The starting design was an antibody Fv modelled against a DUF2543 family protein from Vibrio. Every structure and outcome described here was computed, not measured.

Target: MNESRTPQQNELMDKYYRPVNGSQQRSYDARTDLESHIMKVISKLEYSIDLFDDAIFSATEELESIDMDGQRKEDLLEVIHSLECDKSDFENQKICIERGMEEMCDRFEIETD

Starting design: VH: QVQLQQSGAELVKPGASVKLSCKASGYFFTSYATNWVRQRPEQGLEWIGWISLEIDEIQYNEKFKGKATLTTDTSSSTAYMQLSRLTSEDSAVYFCARSRTNSGLGYWGQGTLVTVSA VL: DIVMTQSPATLSVTPGDRVSLSCRASQSIGLYFHWYQQKSHESPRLLIKYAFELESGIPSRFSGSGSGSDFTLSINSVEPEDVGVYYCQNGYTSVITFGAGTKLELK

H: and L: mark the binder's heavy and light chains, each numbered sequentially, and unprefixed residues belong to the target.

The Fv sat mainly against a helical surface. H:Phe28 covered Ile56, Phe57 and Thr60, while H:Tyr32 hydrogen-bonded to Asp50 and Asp53, and H:Arg100 formed salt bridges with both. L:Leu31, L:Tyr32 and L:Tyr50 gathered around Met39, with L:Tyr50 also hydrogen-bonding to Glu46. L:Phe52 rested on Ser36, L:Glu53 paired with Lys44, and L:Tyr92 touched Thr6. This design was the first reference, the running best on which each mutant was built and against which it was compared.

## Mutant 1

H:p.Ser31Arg replaced a CDR-H1 serine that only grazed Asp53. Compared with the reference, it produced tighter predicted binding and was carried forward.

The arginine formed salt bridges with Asp53 and Glu84, and the pose shifted, bringing L:Leu31 against Glu35. A long, positive side chain could reach carboxylates that serine could not, which probably outweighed the nearby like charge of Lys87.

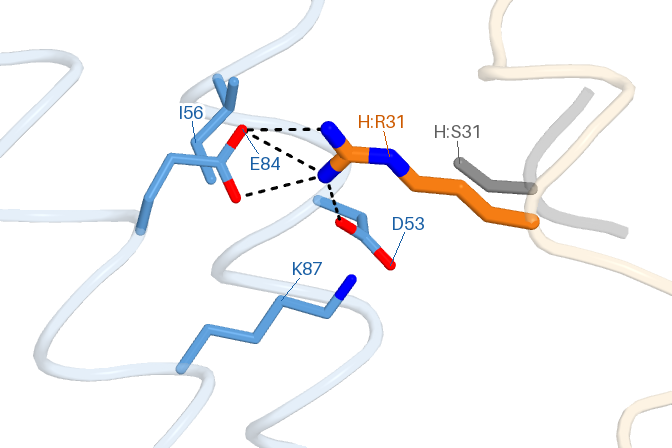
H:p.Ser31Arg with Asp53, Ile56, Glu84 and Lys87, showing the old side chain in gray, the new one in orange and target residues in blue. These views use one predicted model apiece and draw its polar contacts as dashes; the text counts only contacts that most of the models share.

## Mutant 2

This mutant combined H:p.Glu57Lys, L:p.Ser28Ala and L:p.Glu53Asp. Only L:Glu53, in CDR-L2, had steady contacts, touching Ser43 and pairing with Lys44. Once the substitutions were made, the predicted interaction was strengthened, and all three entered the reference.

In a shifted pose, L:Asp53 formed a salt bridge with Lys40 and a hydrogen bond with Ser43. L:Ala28 made no lasting contact, and H:Lys57 lay near the like-charged Arg5. The shorter acid offered a plausible explanation, although this mutant alone could not establish it.

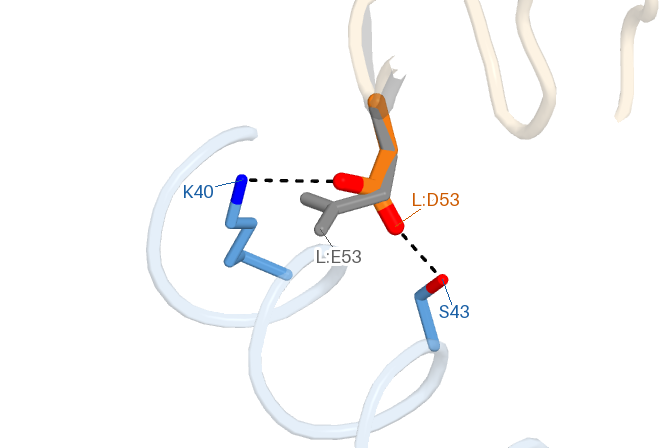
L:p.Glu53Asp with Lys40 and Ser43, the old binder overlaid on the new pose.

## Mutant 3

H:p.Ile55Ala, H:p.Arg98Ile and L:p.Ser94Ala were made together. H:Ile55 in CDR-H2 had nestled against Leu12, Met13 and Tyr17, H:Arg98 had brushed Asp50, and L:Ser94 had no steady partner. The mutant was predicted to be a far worse binder than the reference and was dropped.

It could not be placed reliably on the target, so its contacts were unknown. Trimming a hydrophobic side chain or removing a positive charge near Asp50 could each have been costly.

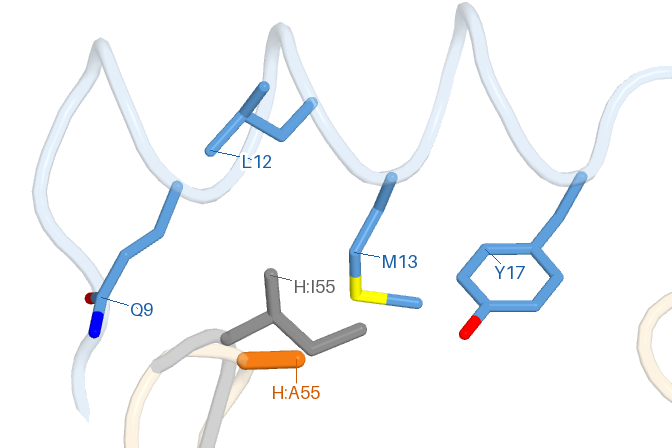
H:p.Ile55Ala with Gln9, Leu12, Met13 and Tyr17, overlaid on the earlier design's pose.

## Mutant 4

The light chain received L:p.Tyr50Met, L:p.Tyr92Phe and L:p.Ser94Tyr. L:Tyr50 in CDR-L2 had lain across Met39, Ser43 and Glu46, hydrogen-bonding to the last. In CDR-L3, L:Tyr92 had touched Val20, while L:Ser94 lacked a partner. The set produced much looser predicted binding and was discarded.

No dependable pose emerged. Methionine has neither tyrosine's flat ring nor its hydroxyl, making L:Tyr50 a reasonable suspect, though the CDR-L3 changes may have contributed.

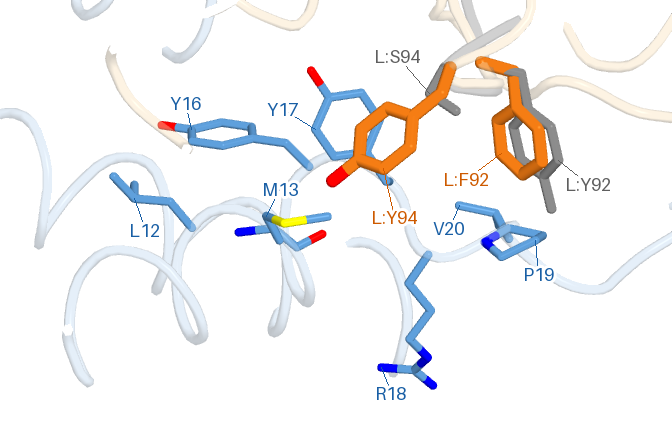
L:p.Tyr92Phe and L:p.Ser94Tyr with Leu12, Met13 and Tyr16 through Val20, overlaid on the earlier design's pose.

## Mutant 5

Here L:p.Tyr50Met accompanied H:p.Tyr27Phe and H:p.Arg98Tyr. L:Tyr50 had spanned Met39, Ser43 and Glu46, whereas H:Tyr27 and H:Arg98 had only skimmed Phe57 and Asp50, respectively. With these changes, the predicted interaction was severely undermined, and the reference stood.

The binder's placement was again uncertain. Sharing L:p.Tyr50Met with mutant 4 added to the suspicion that this tyrosine mattered, but mutant 3 had also lost H:Arg98, so either could have been responsible.

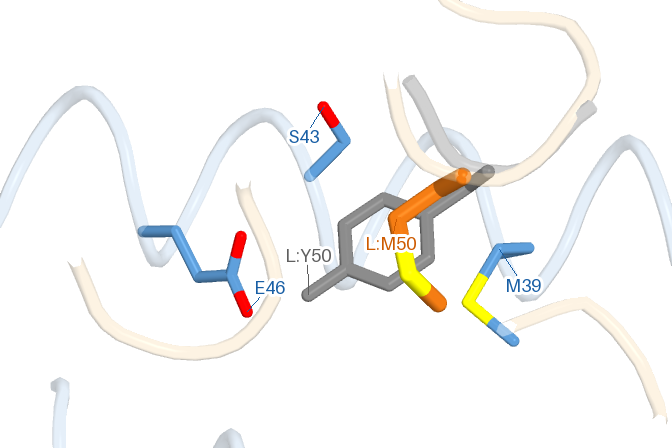
L:p.Tyr50Met with Met39, Ser43 and Glu46, overlaid on the earlier design's pose.

## Mutant 6

L:p.Phe52Val, L:p.Asp53Lys and L:p.Tyr92Asp came next. L:Phe52 had covered Ser36, Met39 and Lys40, L:Asp53 had bonded to Lys40 and Ser43, and L:Tyr92 had met Val20. This mutant was a worse predicted binder than the reference and was set aside.

The pose moved. L:Val52 kept Ser36 and Lys40 but lost Met39, and L:Asp92 found no stable partner. L:Lys53 touched Ser43 but faced the like charge of Lys44. Lost packing and the charge reversal probably outweighed a new salt bridge between L:Lys49 and Glu46.

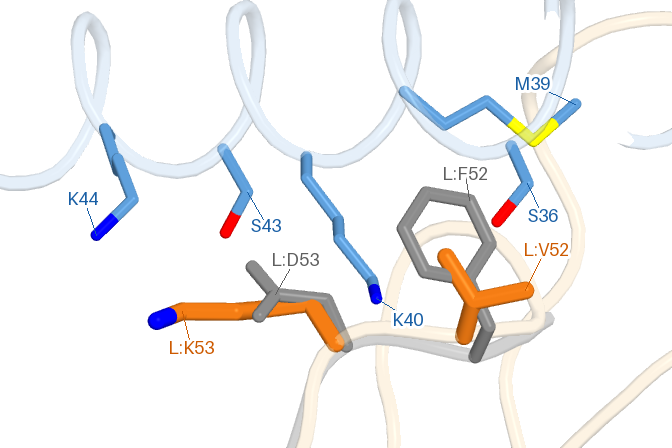
L:p.Phe52Val and L:p.Asp53Lys with Ser36, Met39, Lys40, Ser43 and Lys44.

## Mutant 7

This mutant carried H:p.Phe28Leu, L:p.Phe52Arg and L:p.Ser94Phe. H:Phe28 in CDR-H1 had rested on Ile56 and Phe57, L:Phe52 on Ser36, Met39 and Lys40, and L:Ser94 on nothing consistently. The substitutions produced looser modelled binding and were not kept.

In the altered pose, H:Leu28 retained both hydrophobic partners and added Asp53, while L:Phe94 stayed unengaged. L:Arg52 hydrogen-bonded to Ser36 but gave up Met39 and Lys40. As in mutant 6, the ring's cover over Met39 was gone, a possible common cause.

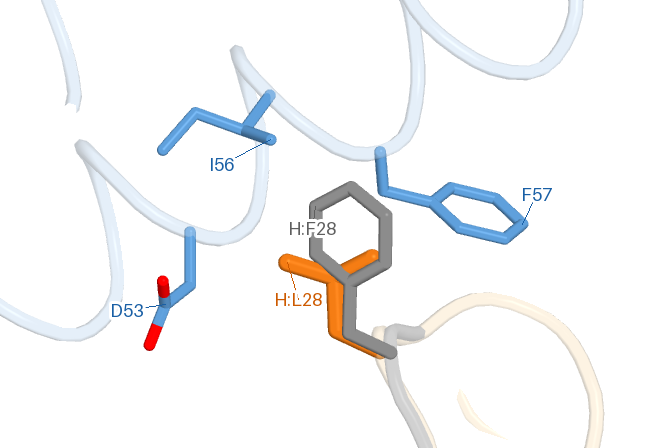
H:p.Phe28Leu with Asp53, Ile56 and Phe57, the old binder overlaid on the new pose.

## Mutant 8

H:p.Phe28Val was joined by L:p.Ala28Ser and L:p.Tyr92Lys. H:Phe28 had contacted Ile56 and Phe57, L:Tyr92 had contacted Val20, and L:Ala28 had no regular partner. Once these were made, the computed interaction was greatly weakened, and the mutant was dropped.

There was no trustworthy pose to inspect. Valine may have been too short for the hydrophobic patch, and lysine may have been a poor neighbour for Val20.

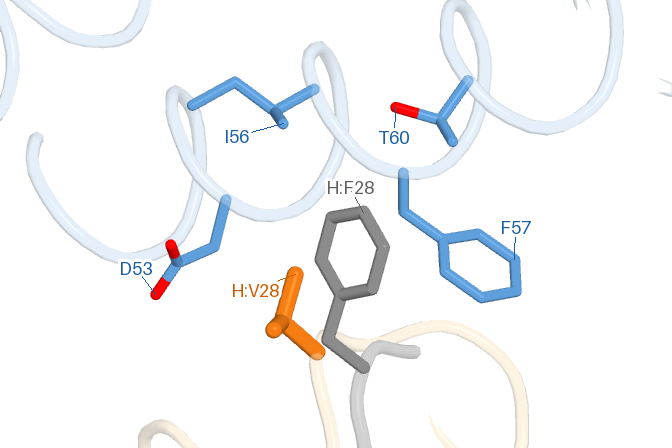
H:p.Phe28Val with Asp53, Ile56, Phe57 and Thr60.

## Mutant 9

H:p.Tyr32Arg, H:p.Asp56Asn and H:p.Asn102Tyr altered each heavy-chain CDR. H:Tyr32 had leaned on Asp50 and hydrogen-bonded to it, H:Asp56 had touched Asn2, and H:Asn102 had just reached Tyr16. The mutant was predicted to bind far worse than the reference and went no further.

Its position on the target was unresolved. Arginine might seem a natural partner for Asp50, but H:Arg100 already paired with that acid, so extra positive charge may have crowded the site. The other substitutions could not be ruled out.

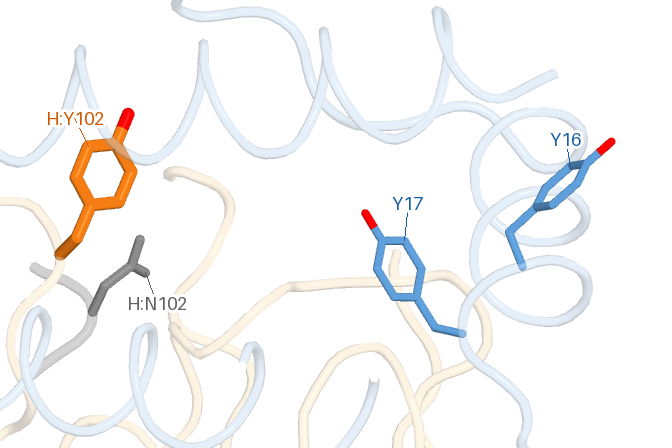
H:p.Asn102Tyr with Tyr16 and Tyr17.

## Mutant 10

H:p.Ile58Asn changed a CDR-H2 residue with no steady target contact. It produced roughly equivalent predicted binding, and the reference kept its isoleucine.

The asparagine was similarly unengaged. Exchanging a hydrophobic side chain for a polar one probably mattered little because neither took part in the interface.

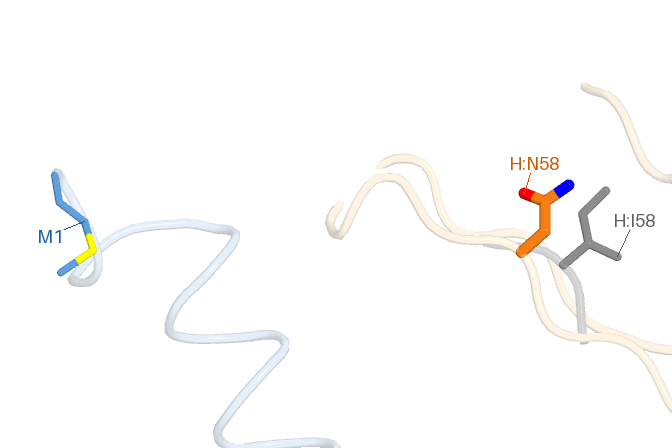
H:p.Ile58Asn with Met1.

## Mutant 11

H:p.Arg31Gln, H:p.Tyr32Lys and H:p.Thr101Ile were combined. H:Arg31 had bridged Asp53 and Glu84, H:Tyr32 had engaged Asp50, and H:Thr101 in CDR-H3 had lain against Tyr17. After these changes, the predicted interaction was badly undermined, so none was retained.

No credible pose was found. Neutral glutamine could not reproduce the salt bridges gained in mutant 1, and H:Tyr32 had again given way to a positive residue. Both were plausible costs, but neither was separated from the CDR-H3 change.

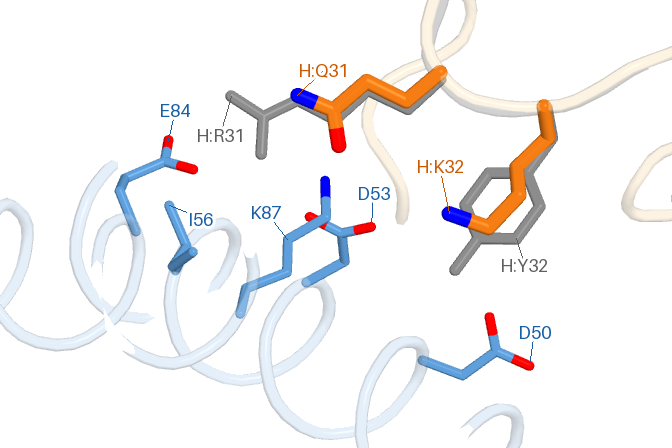
H:p.Arg31Gln and H:p.Tyr32Lys with Asp50, Asp53, Ile56, Glu84 and Lys87, overlaid on the earlier design's pose.

## Mutant 12

This mutant comprised H:p.Trp50Leu, H:p.Glu54Asn and L:p.Lys49Asp. In CDR-H2, H:Trp50 had pressed against Tyr17 and H:Glu54 had sat near the like-charged Glu91. The framework residue L:Lys49 had lightly touched Ser43. The mutant was a much worse predicted binder and was discarded.

It could not be positioned with confidence. Any relief of repulsion at Glu91 may have been overwhelmed by losing the large tryptophan ring or by introducing an acid near Glu46.

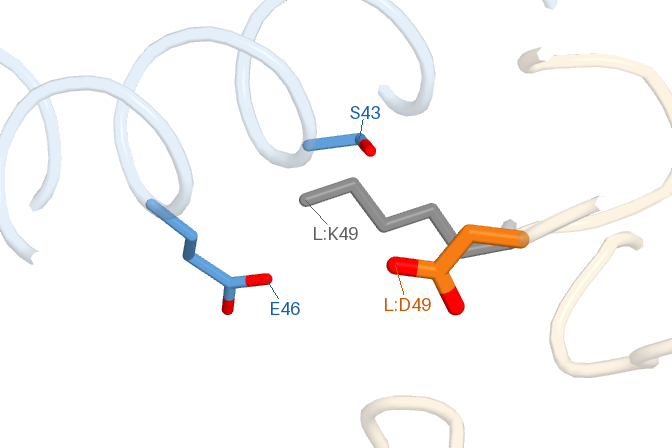
L:p.Lys49Asp with Ser43 and Glu46.

## Mutant 13

L:p.Leu31Gly removed a CDR-L1 side chain that had rested on Glu35 and Met39. Compared with the reference, it produced tighter predicted binding, and this mutant became the new reference.

The glycine's backbone hydrogen-bonded to Glu35. As the pose shifted, L:Tyr32 gained a hydrogen bond to Glu98, and L:Asp53 formed a salt bridge with Lys44. Having no side chain probably let the loop settle closer to the helix, repaying the lost packing.

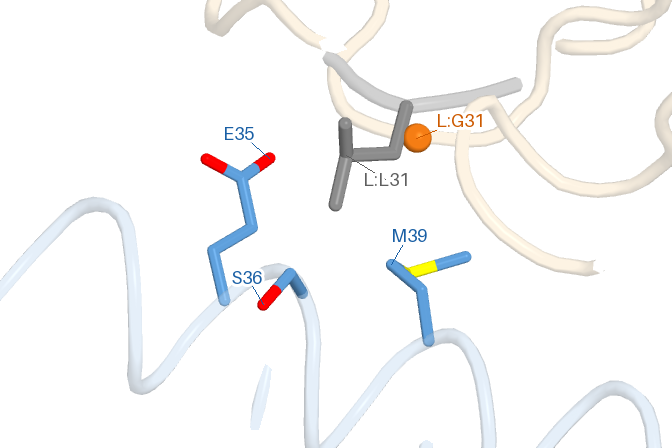
L:p.Leu31Gly with Glu35, Ser36 and Met39.

## Mutant 14

L:p.Gly31Phe put an aromatic ring on the residue whose backbone had bonded to Glu35. Once it was made, the predicted interaction was weakened, and glycine stayed.

The ring touched Glu35, Ser36 and Met39, but the pose moved, and both the backbone bond and the bond from L:Tyr32 to Glu98 disappeared. The added packing apparently did not make up for those polar contacts.

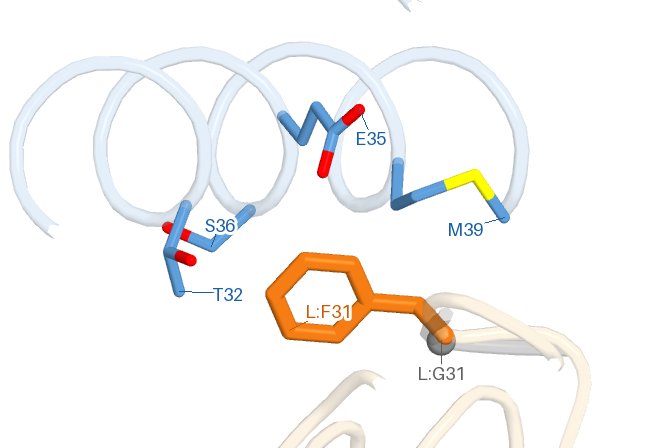
L:p.Gly31Phe with Thr32, Glu35, Ser36 and Met39, the old binder overlaid on the new pose.

## Mutant 15

L:p.Asp53Glu lengthened the acid that had hydrogen-bonded to Ser43 and paired with Lys44. The mutant was predicted to be a worse binder than the reference and was not adopted.

Glutamate kept the salt bridge and still touched Ser43, but its hydrogen bond there was lost, as was the one from L:Gly31 to Glu35. With charge unchanged, the extra methylene seemed to spoil the fit, supporting a role for aspartate in mutant 2.

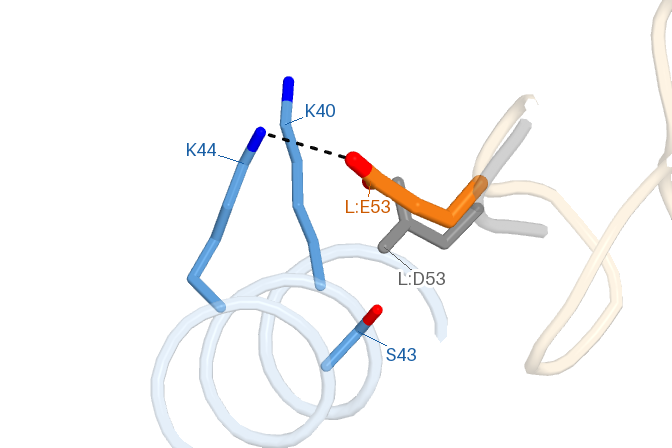
L:p.Asp53Glu with Lys40, Ser43 and Lys44.

## Mutant 16

L:p.Gly31Ser added a small polar side chain where glycine had bonded to Glu35. It produced looser predicted binding, leaving the reference unchanged.

Serine touched Met39 in a shifted pose and lacked the backbone bond. Since leucine, phenylalanine and serine all trailed glycine, the position probably needed either the close approach or the backbone flexibility that glycine allows.

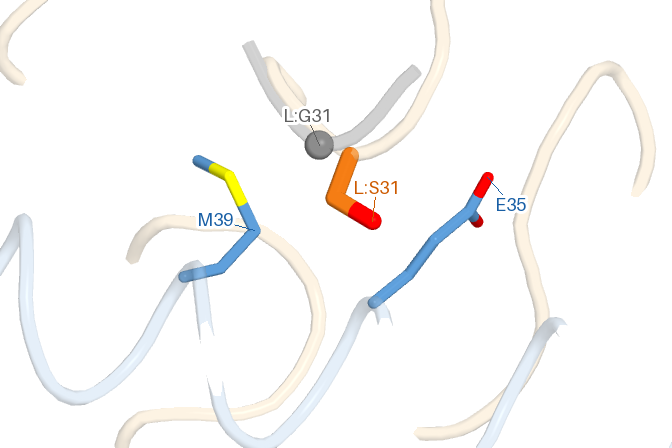
L:p.Gly31Ser with Glu35 and Met39.

## What the predictions favored

The best design overall was mutant 13, carrying H:p.Ser31Arg, H:p.Glu57Lys, L:p.Ser28Ala, L:p.Leu31Gly and L:p.Glu53Asp. It was predicted to bind far better than the starting design, with moderate confidence in the modelled interface.

Final design: VH: QVQLQQSGAELVKPGASVKLSCKASGYFFTRYATNWVRQRPEQGLEWIGWISLEIDKIQYNEKFKGKATLTTDTSSSTAYMQLSRLTSEDSAVYFCARSRTNSGLGYWGQGTLVTVSA VL: DIVMTQSPATLSVTPGDRVSLSCRASQAIGGYFHWYQQKSHESPRLLIKYAFDLESGIPSRFSGSGSGSDFTLSINSVEPEDVGVYYCQNGYTSVITFGAGTKLELK

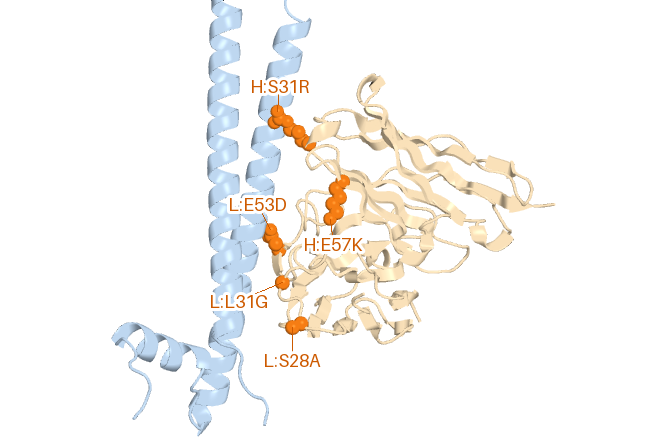
The whole final complex, with the target in pale blue, the binder in pale orange and side chains that differ from the start as orange spheres.

The predictions most clearly favored three choices, each tested alone: H:Arg31 reaching Asp53 and Glu84, L:Gly31 offering its backbone to Glu35, and the short acid L:Asp53 beside Ser43 and Lys44.

Around these, H:Arg100 supplied positive charge for Asp50 and Asp53, and aromatic residues carried much of the rest. H:Phe28 covered Ile56 and Phe57, H:Tyr32 engaged Asp50, and L:Tyr32, L:Tyr50 and L:Phe52 surrounded Met39, with those light-chain tyrosines also bonding to Glu98 and Glu46, respectively. Support for keeping these residues was less direct, since they were changed only in combinations or not at all.

The predictions argued against a side chain at L:31, a longer acid at L:53 and, more tentatively, a positive charge at L:53 or the loss of the aromatic rings.